# A Nanobody on the Acidic Edge of a Thioredoxin Domain

An aspartate sits in a loop just beyond a helix of the target, a thioredoxin domain-containing protein, offering its carboxylate to charged and polar partners alike. Other acidic residues lie nearby, interspersed with leucines. The binder facing this site is a 125-residue nanobody, numbered sequentially rather than by an antibody scheme.

Target sequence: MSIEYTNKLHAGADFPEIKATLLNGEVKTLATPENGLDWKMIVVYRGRHCPLCTRYLNHLQGMKDTLAQTGVDLIAVSGDSKAQLESHLEQLDVDFPIAYGLTLEQMKELGLFISDPRSPQETDHPFAEPGLFVVNSQGKVQVADISNNPFVRPELKSLVNGLAWIRNPENNYPIRGMHK

Starting nanobody: QVQLQESGGGTVQPGGSLKLSCSAAPEFISIIKIMGWFRQAPGQEREFVAGILLGHGLGYYADSVKGRFTISRDNAMNAVYLQMNSVKAEDTAVYYCAAAERSPGLRLEEKYDYWGQGTQVTVSS

Here is the predicted structure of the unmutated complex.
Amino acid sequence: MSIEYTNKLHAGADFPEIKATLLNGEVKTLATPENGLDWKMIVVYRGRHCPLCTRYLNHLQGMKDTLAQTGVDLIAVSGDSKAQLESHLEQLDVDFPIAYGLTLEQMKELGLFISDPRSPQETDHPFAEPGLFVVNSQGKVQVADISNNPFVRPELKSLVNGLAWIRNPENNYPIRGMHK
Amino acid sequence: QVQLQESGGGTVQPGGSLKLSCSAAPEFISIIKIMGWFRQAPGQEREFVAGILLGHGLGYYADSVKGRFTISRDNAMNAVYLQMNSVKAEDTAVYYCAAAERSPGLRLEEKYDYWGQGTQVTVSS
């Protein structure tokens, strides 16, 4: 069945080619794994104005080595400006790449919920609500998780353990959510 | 333990410039995520001056020095520098280099695990 009035990024679909910029000026294609790894986890977060996002990103750092052992590369991205990400880094203790400047059009391509700030003090731009995607070696969406709340996100230890289980070839686990 | 070596202190005239250096032993470079400068004038509490995220090369500054001081790193020398320009009498203090293995709280002295012995900077006319 087609979902004719929703722009959801579906499990098993090709992940769109979305580029974003790191603080050093490098442009990354979000779903392109690096460092000898063949899957990619993309974490879209609300921005520096979100303390729960800050906590989640710092927790994600603790999972980075386990993800790499499972063959999964990692990037995070938000709609924040360069300056906002630079300021946010004072609160982050992470070694994985973080990109800035995700556009509204790109957020819509990913099927993300998008919020306006509640006040100018919260932030100065519309922003994506949480999204997490895992893209496999064939460029297909293996895991898609989107929510409209900063407190609704994948529990990271369970997700990381599940990815290791999925990648064990003895388990023969297909991409889930493919019923039409 | 991480050993921090400070250098470059001395006397400088108001409006002048001075460059402080701080280095960590090479075996500790991979574990240090931030380095910073704090200062303490006589009778005052030690205060944050500038800090740098070593992985990104990004500098952060106290409001009192923003625009006048620049913190930078030299990957080849495993060193961090504090370039002090347009110095004022109130910049007179003992300057301490500090380093930490964790980056959150870069402005807070209690987050730093390792400290240098301090170097005197005196701004005098």

The aspartate is the target's Asp93. It shares its loop with Leu92 and Asp95, while the helix carries Glu86, Leu89, Glu90 and Gln91. All structures and binding effects described here are computed, not measured. Each design is made from the best one so far, called the parent, and compared with it.

## The acidic residues and their partners

P104Y, in CDR3, is predicted to weaken binding severely. The parent's proline rests against the target's Gln91 and Asp93, but with tyrosine the model cannot place the nanobody reliably. A large aromatic ring probably needs more room than this position offers. The starting design remains the parent.

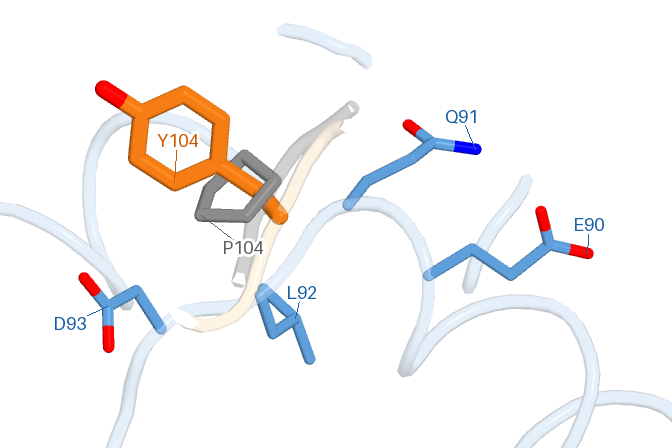
P104Y overlaid on the parent's pose near the target's Gln91 and Asp93, with the old side chain gray, the new one orange and target residues blue. These views use one predicted model apiece and draw its polar contacts as dashes; the text counts only contacts that most of the models share.

L53R+S103N+R107W gives a far poorer predicted binder. In the parent, Leu53 of CDR2 lies against the target's Leu89. In CDR3, Ser103 hydrogen-bonds to target Asp93 and the Leu92 backbone, and Arg107 forms a salt bridge with target Glu90. The new design has no dependable binding mode, and with nonpolar, polar and ionic contacts all altered together, no single substitution can be blamed.

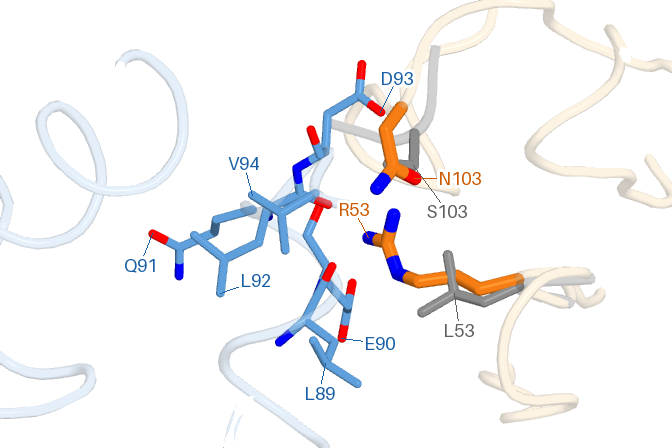
L53R and S103N overlaid on the parent's pose beside the target's Leu89, Leu92 and Asp93.

With H56E, in CDR2, the nanobody is much less likely to bind, by the model. Histidine touches the target's Leu89, whereas the glutamate variant finds no settled position. A carboxylate is presumably a poor neighbour for leucine, and it brings negative charge to an already acidic surface.

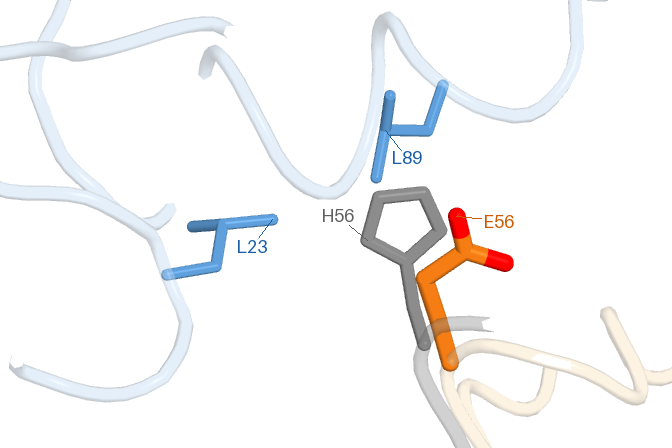
H56E shown with the target's Leu23 and Leu89.

K33H+P104S+R107H is predicted to impair binding greatly. The parent's Lys33, in CDR1, pairs with target Asp93 and Asp95, Pro104 meets Gln91 and Asp93, and Arg107 pairs with Glu90. After the substitutions, the modelled complex is uncertain. Histidine is shorter than either basic residue and mostly uncharged at neutral pH, so lost salt bridges are a plausible cause, though the serine's effect cannot be separated.

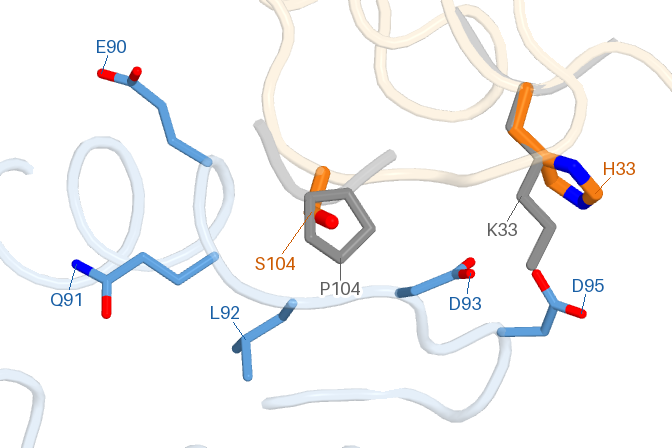
K33H and P104S superimposed on the parent's pose, with the target's Gln91, Asp93 and Asp95.

R102P also makes a much poorer predicted binder. Arg102, in CDR3, supplies a salt bridge to the target's Asp93, and its replacement leaves no trustworthy pose. Proline removes the charge and restricts the backbone, and either could matter.

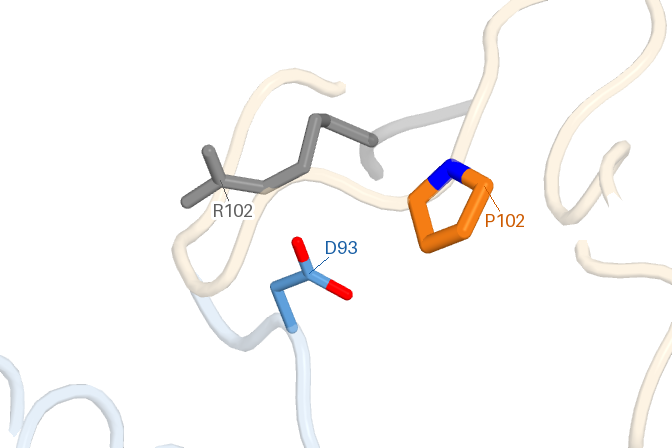
R102P superimposed on the parent's pose next to the target's Asp93.

Predicted binding weakens sharply with R107N. The parent's arginine reaches the target's Glu90, but the asparagine design cannot be positioned with any assurance. Asparagine can donate hydrogen bonds, yet it is short and neutral. This lone substitution suggests that the position needs reach and positive charge, which tryptophan and histidine would not restore either.

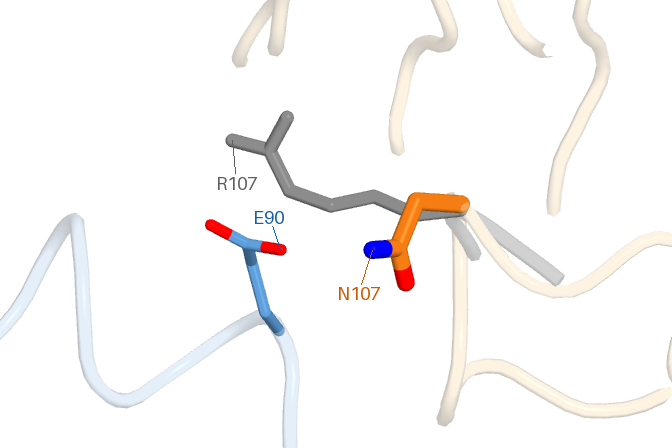
R107N laid over the parent's pose by the target's Glu90.

S103G leaves the nanobody far less likely to bind, by the model. The serine's hydrogen bonds to target Asp93 and the Leu92 backbone give way to an ill-defined complex. Glycine has no hydroxyl and may also loosen CDR3. The starting design is still the parent.

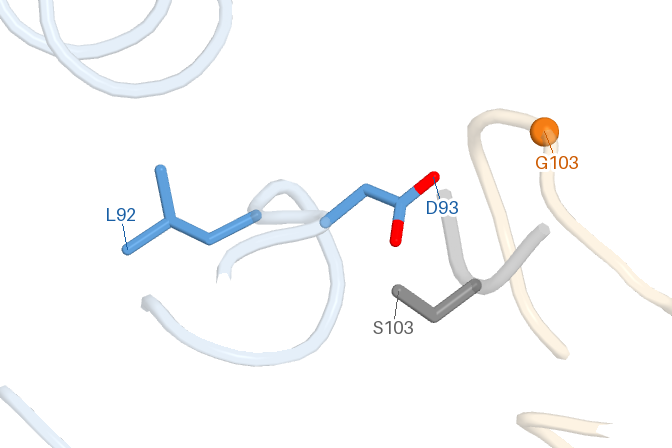
S103G laid over the parent's pose by the target's Leu92 and Asp93.

## CDR2 along the helix

L53V is predicted to impair binding badly, conservative though it looks. The binder's leucine meets the target's Leu89, while valine yields no convincing arrangement. Shorter and branched nearer the backbone, valine may simply fail to reach.

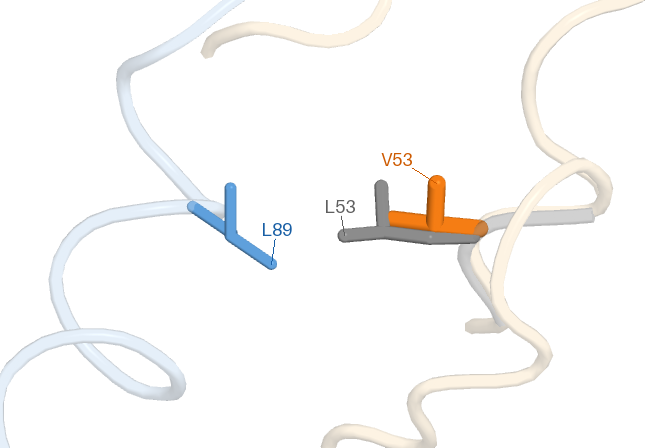
L53V overlaid on the parent's pose opposite the target's Leu89.

The larger side chain of L53F likewise produces a far poorer predicted binder. Phenylalanine keeps the nonpolar character of the contact with target Leu89, yet the model again settles on no pose. Taken with valine, this implies that shape matters here as well as hydrophobicity.

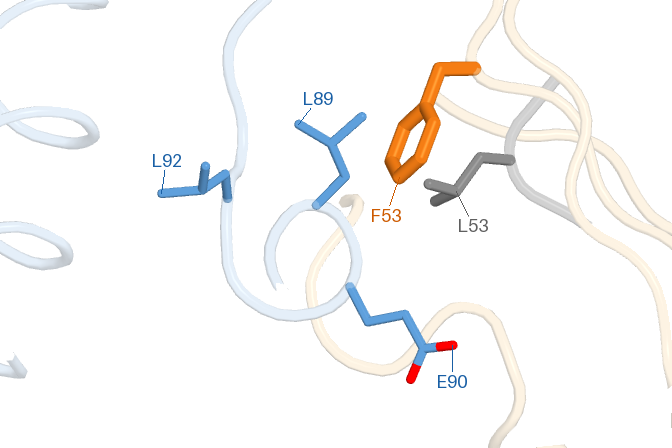
L53F shown with the target's Leu89, Glu90 and Leu92.

H56Y is predicted to strengthen binding. Where histidine touches only the target's Leu89, tyrosine also reaches its Leu23. Over in CDR3, Gly105 gains a backbone-to-backbone hydrogen bond with target Glu90. The larger ring probably covers the exposed leucines better than histidine or glutamate can. This design becomes the parent.

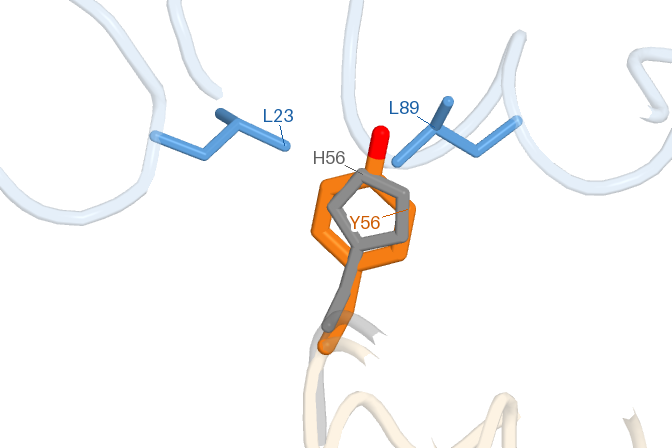
H56Y shown with the target's Leu23 and Leu89.

Adding L58H, also in CDR2, makes binding much less likely, by the model. Histidine lies against the target's Glu86 just as leucine does, and the only contact lost is between the binder's Pro104 and target Gln91. These contacts do not explain so large a decline. Leu58 is kept.

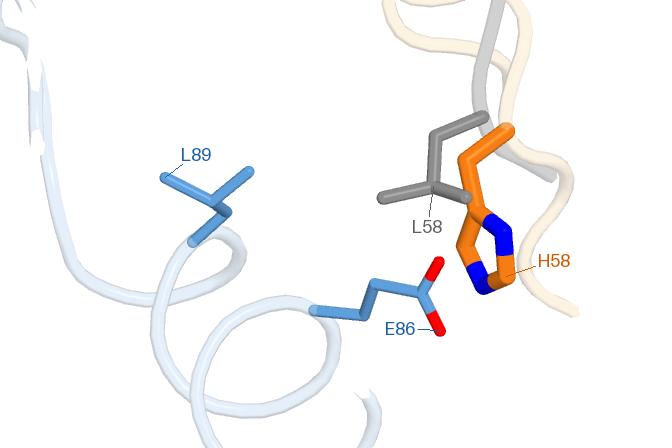
L58H beside the target's Glu86 and Leu89.

## The loop from Leu92 to Phe96 and the adjoining helix

I34A+P104S+D113E is a better predicted binder than its parent. Neither position 34 in CDR1 nor position 113 in CDR3 contacts the target consistently, before or after. At 104, proline's contacts with target Gln91 and Asp93 become serine's with Gln91 and Leu92. Serine is small and, unlike proline, has a backbone NH and a hydroxyl to offer this polar loop. The other substitutions could act indirectly, however, so credit belongs to the set. All three are carried forward.

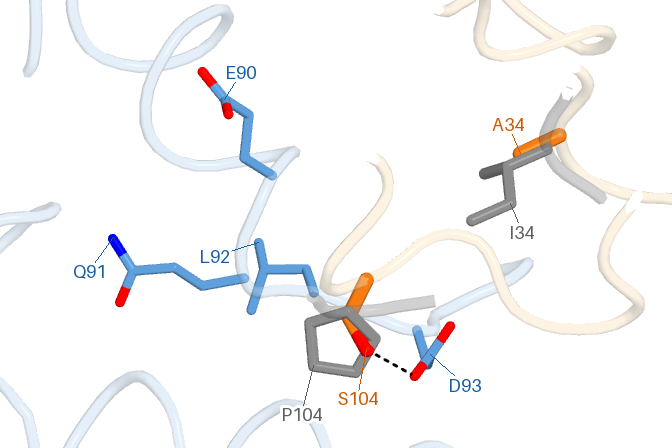
I34A and P104S in close-up, with the target's Gln91, Leu92 and Asp93.

G55S, in CDR2, is predicted to improve binding further. Glycine makes no lasting contact, whereas serine rests against the target's Asp95. The neighbouring Tyr56 leaves target Leu23, meets Val94 and Asp95, and hydrogen-bonds to the Phe96 backbone. The binder's Ser103 gives up its side-chain hydrogen bond to target Asp93. Seating CDR2 along the target's loop appears to outweigh these losses, and this design is the new parent.

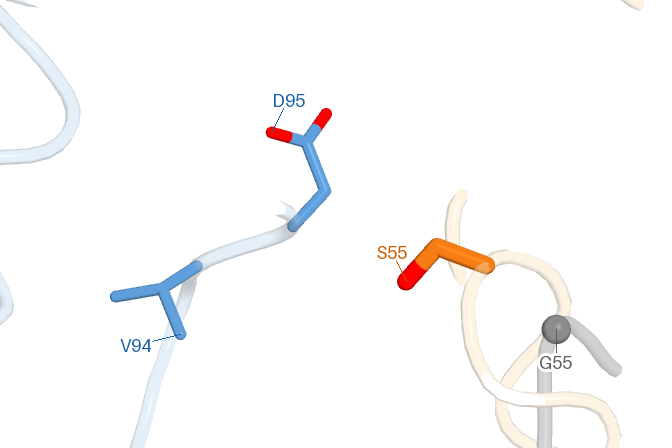
G55S next to the target's Val94 and Asp95.

With L53D, predicted binding is drastically weaker. Leucine's contact with the target's Leu89 is replaced by an unresolved binding mode. Aspartate would put a charge against a nonpolar side chain, amid the target's own carboxylates. Like the earlier replacements at 53, it points to a need for leucine's particular fit.

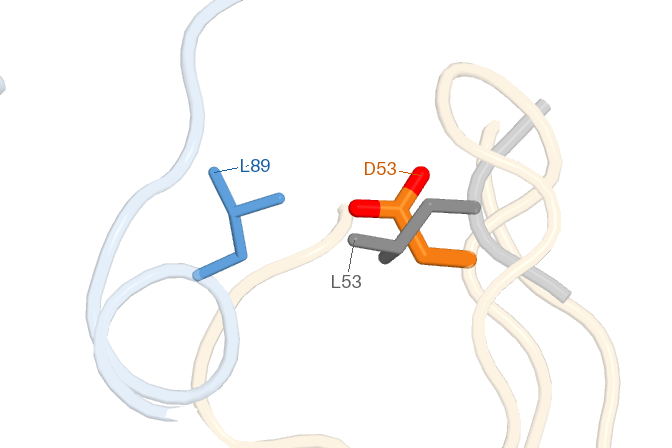
L53D opposite the target's Leu89.

S104N is a poorer predicted binder than the parent. In that parent, Ser104 touches target Gln91 and Leu92, forms a backbone-to-backbone hydrogen bond with Leu92, and bonds to Asp93 through both backbone and hydroxyl. Asparagine touches the same residues but loses the hydrogen bonds.

Elsewhere, the binder's Lys33 and Ser103 regain interactions with target Asp93. Ser55 loses target Asp95, however, and Tyr56 shifts from Val94 and Asp95 back to Leu23. Even modest extra bulk at 104 seems to disturb the fit, in keeping with the tyrosine result. Serine stays.

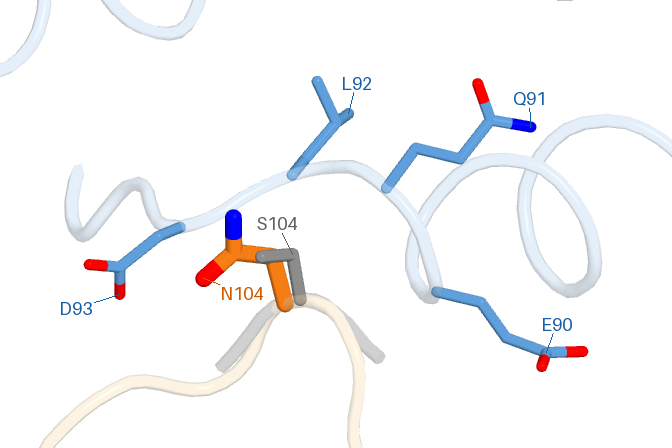
S104N among the target's Gln91, Leu92 and Asp93.

Y60L+S103E+G105S is predicted to weaken binding greatly. The parent's Tyr60, on the CDR2 side, lies against target Glu86 and Glu90 and hydrogen-bonds to the Glu86 backbone. Ser103 bonds to the target's Leu92 and Asp93, and Gly105 to its Glu90 backbone. The substituted design has no reliable pose. Loss of the tyrosine hydroxyl, a new carboxylate near Asp93 and crowding at 105 could each contribute, and none of the substitutions is retained.

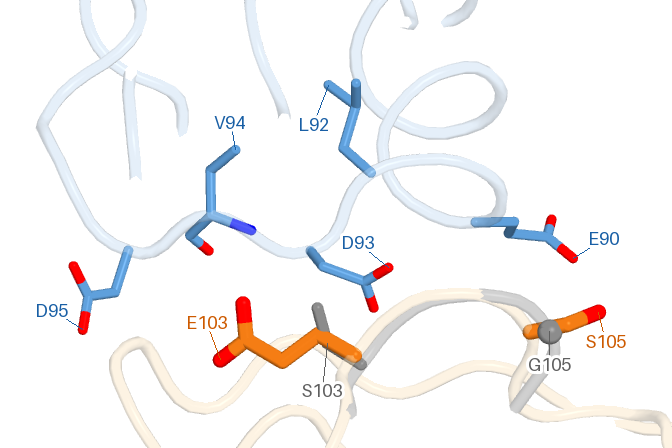
S103E and G105S overlaid on the parent's pose, with the target's Glu90, Leu92 and Asp93.

## The interface as a whole

The best design carries I34A+G55S+H56Y+P104S+D113E. It is a far better predicted binder than the starting nanobody, and its interface is modelled with confidence.

Final nanobody: QVQLQESGGGTVQPGGSLKLSCSAAPEFISIIKAMGWFRQAPGQEREFVAGILLSYGLGYYADSVKGRFTISRDNAMNAVYLQMNSVKAEDTAVYYCAAAERSSGLRLEEKYEYWGQGTQVTVSS

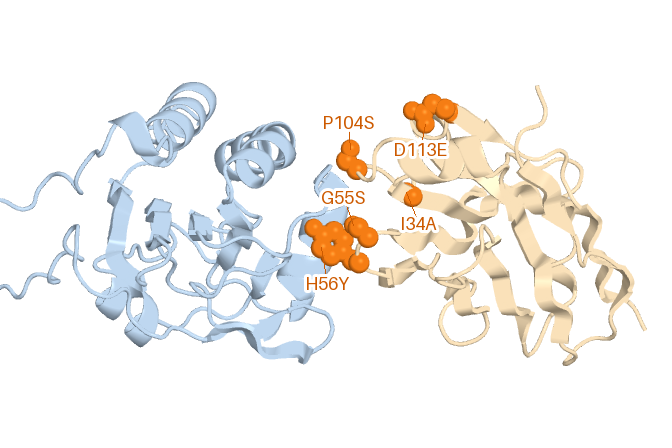
The whole final complex, with the target pale blue, the nanobody pale orange and side chains that differ from the start as orange spheres.

The predictions favor long, positively charged side chains opposite the target's carboxylates: Lys33 for Asp95, Arg102 for Asp93 and Arg107 for Glu90. The evidence is most direct at 107, since Lys33 changes only alongside other residues and proline at 102 alters more than charge.

Between the arginines, they favor small residues that let CDR3 hydrogen-bond closely to the target. Ser103 and Ser104 engage its Leu92 backbone and Asp93, while Gly105 meets its Glu90 backbone.

In CDR2, the modelled preference is for leucine at 53 against target Leu89 and at 58 against target Glu86. Serine at 55 meets the target's Asp95, and tyrosine at 56 spans its Leu89 and the loop from Val94 to Phe96. Tyr60 adds a hydrogen bond to the helix, though it is never varied alone.

The predictions disfavor acidic residues facing the target's Leu89, smaller or bulkier replacements for the binder's Leu53, histidine at 58, glycine at 103, side chains as large as asparagine or tyrosine at 104, and loss of either CDR3 arginine at the interface.